A site rich in arginine poses a double problem: each arginine ends in a charge that needs water or a polar partner, yet its long stem can also pack against nonpolar groups. On this anti-anti-sigma factor from Actinomycetospora, arginines lay among hydrophobic side chains and exposed loop backbone, and a nanobody had to accommodate all three. Every structure and outcome described here was computed, and no affinity was measured.

Target sequence: MALVTTSSAHPFGVGSPDDAFVSGLTVAPTQPCRGLVLVRVLGEVDMLTAPRLGDVLDGALRTVADDCAVGRDPIAPAQAPSVVCDLEGVTFFGASGLDVFAAAQQTAAARGVRLVVVAGCRTVRRPFRLTALDRRIMLTDTHPALAHRRAQAEAAR

Starting nanobody: QVQLQESGGGLVQPGGSLRLSCAASGFTFSDFFMYWVRQAPEKGLEWVSTINPGGDRTYYKDSVKGRFTVSRDNAKNTLYLQMNSLKPEDAAQYYCARDWLYDSPDLYRGQGTQVTVSS

Residues are numbered sequentially along each chain, without an antibody scheme. Each variant was made from the baseline, the best design so far, and compared with it.

The first variant, D31E in CDR1, had higher predicted affinity and became the baseline. The aspartate had formed a salt bridge with target R136. Glutamate, one methylene longer, kept that bridge, packed against the same arginine and hydrogen-bonded through its backbone to target Q105. The extra reach probably allowed charge pairing and packing together. Elsewhere, binder R57 gained a hydrogen bond to the target backbone and binder Y102 lost one.

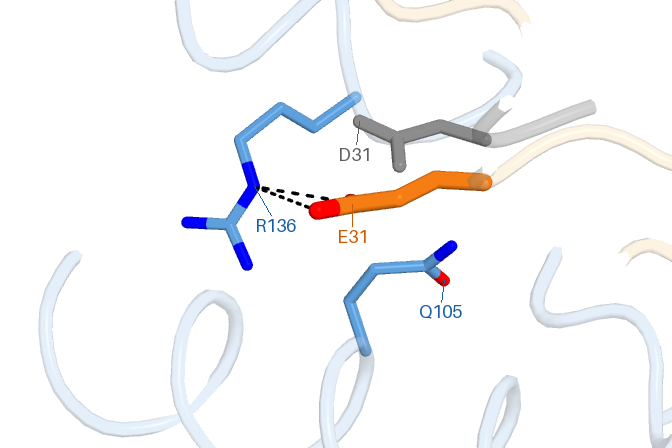
D31E beside target Q105 and R136, with the old side chain in gray, the new one in orange and target residues in blue. Only one of the repeated predictions is pictured each time, with dashes for its possible hydrogen bonds; a bond that most other predictions lack is treated as absent in the text.

Combining R57N in CDR2 with D103E in CDR3 gave much lower predicted affinity. Binder R57 had bonded to the backbone of target C68 and lain against A69 and V70, while binder D103 had paired with target R150. Asparagine may have been too short, but the variant could not be placed reliably, and either mutation could have been responsible.

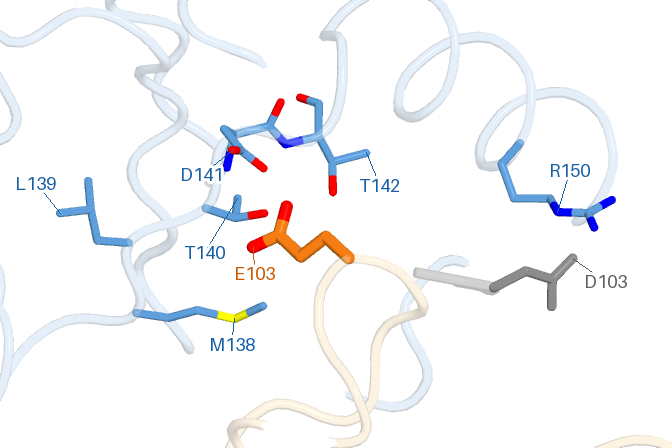
D103E, laid onto the earlier pose, near target T140, D141, T142 and R150.

With R57Q and the CDR3 mutation S104L, predicted affinity was again far lower. Glutamine lacked arginine's charge and some of its reach, and leucine added bulk where serine had only grazed target T142. No trustworthy model of the complex emerged to show which mattered.

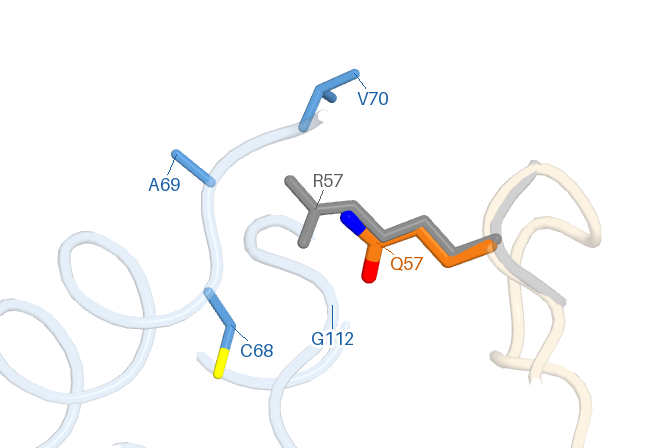
R57Q, laid onto the earlier pose, with target C68, A69, V70 and G112.

F32Y in CDR1 and N52F in CDR2 together lowered predicted affinity sharply. Binder F32 had nestled against target R135, R136, I137 and M138, whereas binder N52 had brushed target G112. There may have been no room for an added hydroxyl or a new ring, though the variant's binding mode was uncertain.

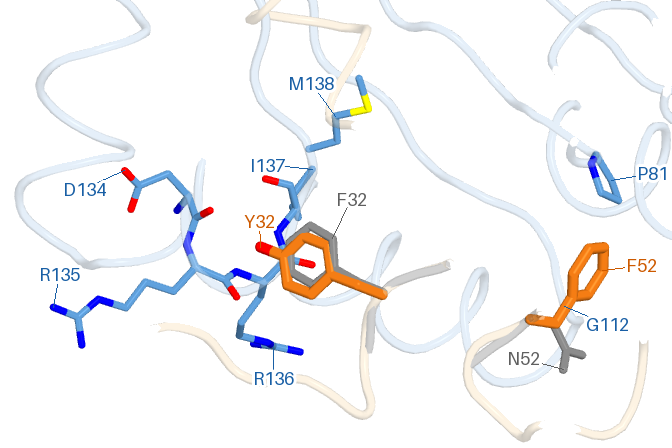
F32Y and N52F, laid onto the earlier pose, with target P81, G112 and D134 through M138.

The single CDR1 mutation F33Y left predicted affinity far lower. Phenylalanine had packed among target A80, P81, G112, V113 and R114. Tyrosine differs by just a hydroxyl, yet no convincing complex was found. A plausible reading is that this snug, largely nonpolar patch could neither fit that group nor replace the water it would shed.

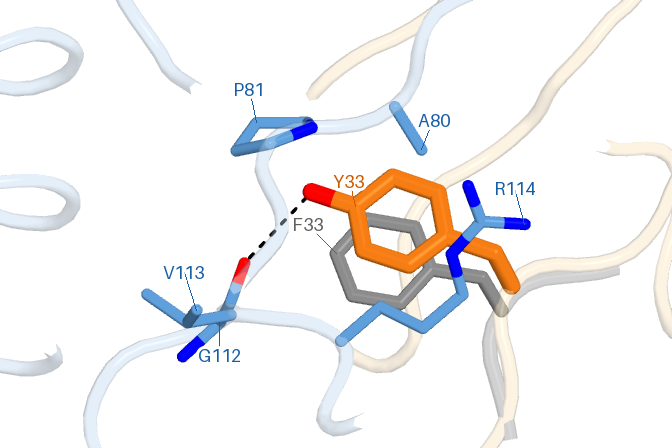
F33Y among target A80, P81, G112, V113 and R114.

Predicted affinity was also much lower for R98K with L101N, both in CDR3. Binder R98 had made only glancing contact with target D134, while binder L101 had rested on target M138. A polar amide would probably suit methionine less well than leucine did, but without a dependable structure or separate mutations, the cause remained open.

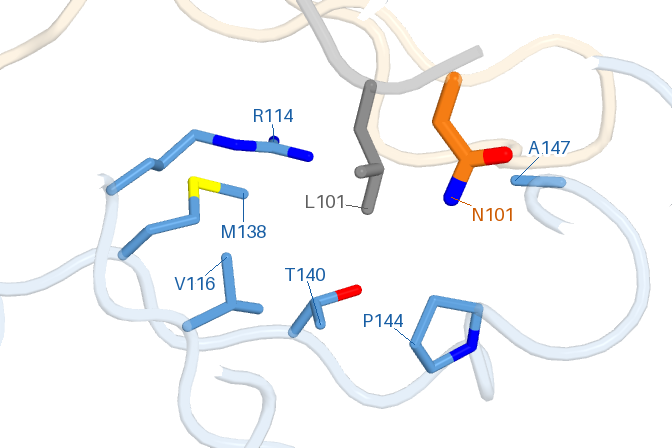
L101N near target R114, V116, M138 and T140.

F27N in CDR1 gave lower predicted affinity. The ring had scarcely reached target R135, and asparagine made no stable contact. The larger losses were nearby: binder T28 lost its backbone-to-backbone hydrogen bond with target R135, and binder E31 lost its bond to target Q105 and its packing on R136. This suggests that F27 supported the loop's shape, a role easily missed when looking only at direct contacts.

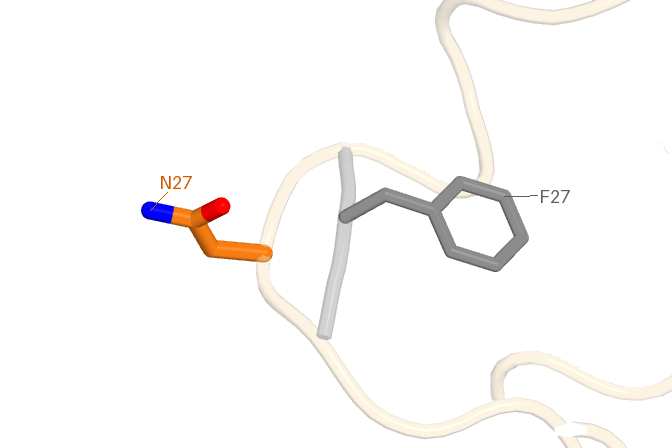
F27N, with the old binder laid onto the new pose and no target residue close enough to draw.

The CDR2 pair T50H and R57W produced far lower predicted affinity. Both original residues had hydrogen-bonded to the target backbone, threonine at Q79 and arginine at C68. Bulky, rigid rings may have been unable to reproduce those bonds, although their placement could not be established.

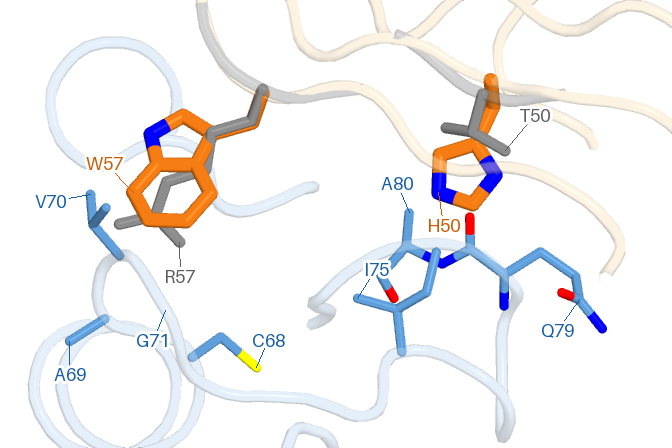
T50H and R57W, laid onto the earlier pose, near target C68, A69, V70 and Q79.

When G54L in CDR2 accompanied Y102W in CDR3, predicted affinity was higher, and both were carried forward. Leucine reached target A110, where glycine had offered no lasting contact. Tryptophan traded tyrosine's packing on target P77, A147, R150 and A151 for L36 and P144. Binder P53 and R57 also gained packing on target A109 and C68, respectively. Better hydrophobic contact was a likely explanation, but the credit could not be divided.

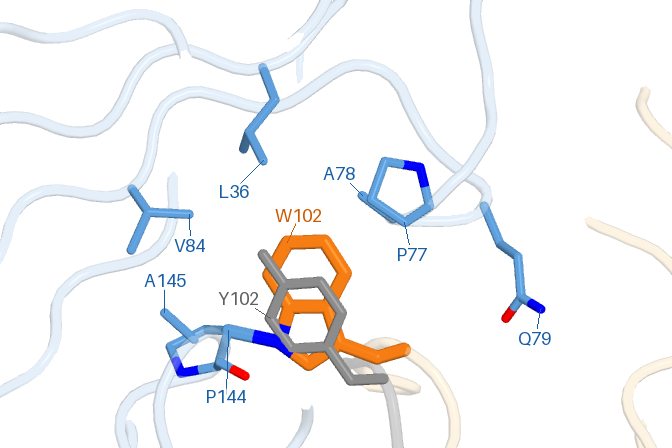
Y102W with target L36, P77, A78 and P144.

T28E in CDR1 with P53A in CDR2 raised predicted affinity, making a new baseline. Glutamate preserved the backbone-to-backbone bond with target R135 and exchanged threonine's additional hydrogen bond for packing on target R135 and R136. Its negative charge may have suited those arginines, though it formed no salt bridge. Alanine gave up proline's contact with target A109, so the contacts did not fully explain the gain.

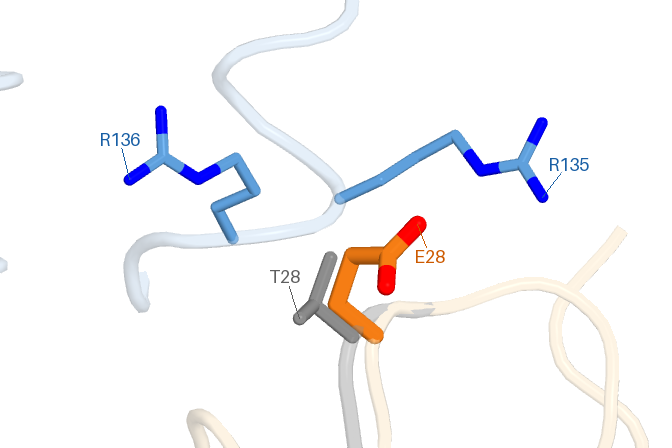
T28E beside target R135 and R136.

For E28W with S104H, predicted affinity fell far below the baseline. Tryptophan retained glutamate's contacts, and histidine added packing and a hydrogen bond to target T142. However, binder E31 lost its salt bridge to target R136, and binder G26 lost a backbone hydrogen bond to target R135. Disturbance around CDR1 may have outweighed the added contacts.

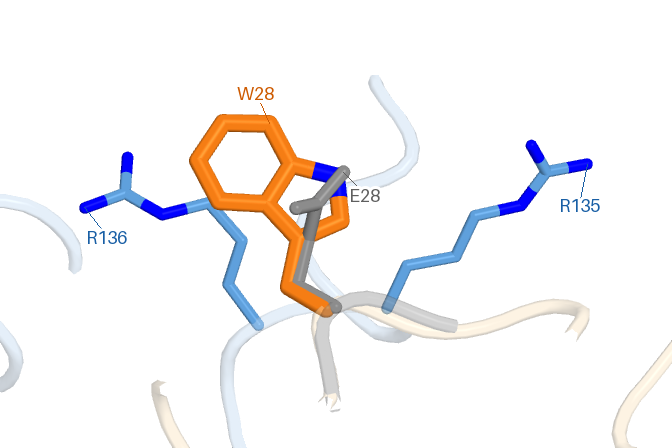
E28W beside target R135 and R136.

E28Q with D103E had lower predicted affinity. Glutamine kept the backbone bond to target R135 but no longer packed on it or R136. At binder position 103, glutamate lost aspartate's salt bridge to target R150 despite carrying the same charge, presumably because its length altered the geometry. Either loss could have contributed.

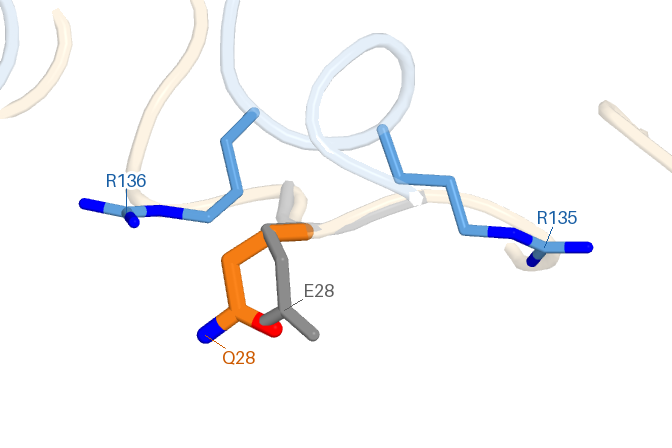
E28Q beside target R135 and R136.

E28T with N52T gave higher predicted affinity and became the baseline. The restored threonine recovered its extra hydrogen bond to the backbone of target R135, in place of glutamate's packing. Binder T52 packed on target G112, which asparagine had only skimmed, while binder F27, A53 and L54 gained contacts with target R135, A109 and A110, respectively. A compact, branched residue may have seated CDR2 more closely, although N52T was never tested alone.

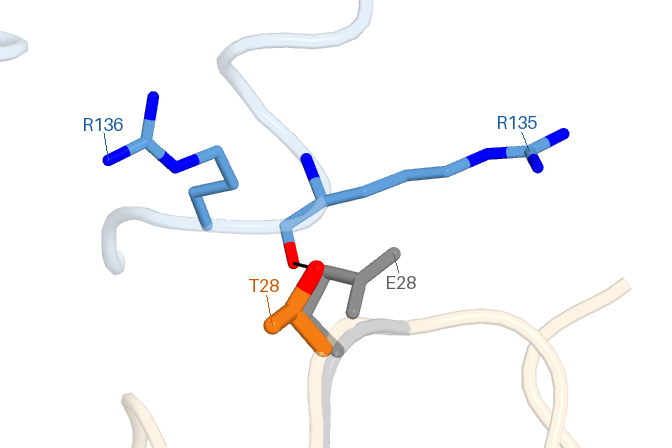
E28T beside target R135 and R136.

L101T alone made predicted affinity much lower. Leucine had packed against target M138, whereas the shorter, more polar threonine hardly reached that residue or target R114. Hydrogen bonds from binder R57 to target G112 and from binder W100 to target Q79 also disappeared. Consistent with the earlier variant containing L101N, this position appeared to need hydrophobic bulk.

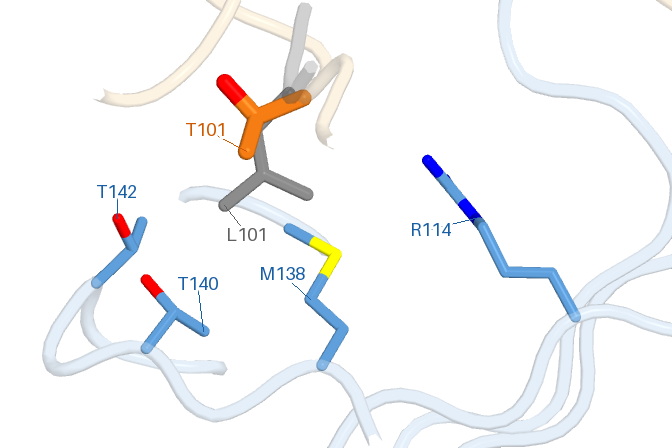
L101T with target R114, M138, T140 and T142.

F32G with W102Y resulted in far lower predicted affinity. Glycine removed the ring that lay along target R135 through M138. In this baseline, binder W102 had bonded to the backbone of target P77 and packed on A78, A147 and R150. The variant had no reliable placement. Since earlier baselines had accommodated Y102, F32G was the likelier cause, though it was not isolated.

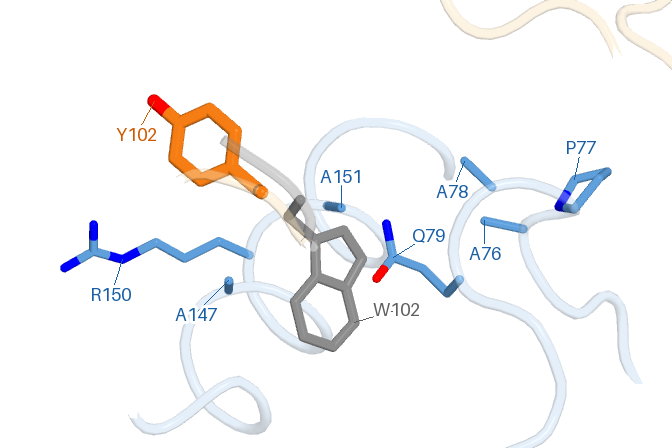
W102Y near target P77, A78, A147 and R150.

The best design overall carried D31E, N52T, P53A, G54L and Y102W, with position 28 back at threonine. Its predicted affinity was far higher than the starting nanobody's, and its interface was modelled with confidence.

Final nanobody: QVQLQESGGGLVQPGGSLRLSCAASGFTFSEFFMYWVRQAPEKGLEWVSTITALGDRTYYKDSVKGRFTVSRDNAKNTLYLQMNSLKPEDAAQYYCARDWLWDSPDLYRGQGTQVTVSS

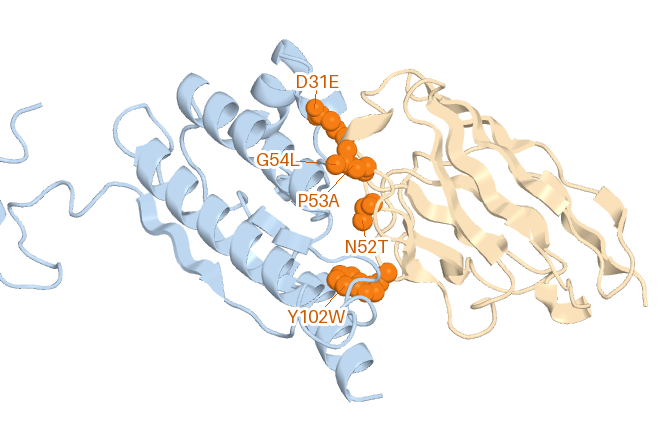
The final complex, with the target in pale blue, the binder in pale orange and side chains that differ from the start as orange spheres.

For this target, the predictions favored a CDR1 fitted around target R135 and R136: backbone hydrogen bonding from binder position 28, glutamate at 31, and phenylalanine at 27 and 32. Another phenylalanine, at binder position 33, covered the patch around target P81 and V113. In CDR2, they favored small residues at 52 and 53, leucine at 54 against the target's alanines, and T50 and R57 bonding to target backbone, though this evidence came from paired mutations. In CDR3, they favored leucine at 101 against target M138, a large aromatic at 102, and aspartate at 103 facing target R150. They argued against a hydroxyl on binder F33 and small polar residues at 27 or 101, and, less directly, against replacing binder F32 or R57 or lengthening D103.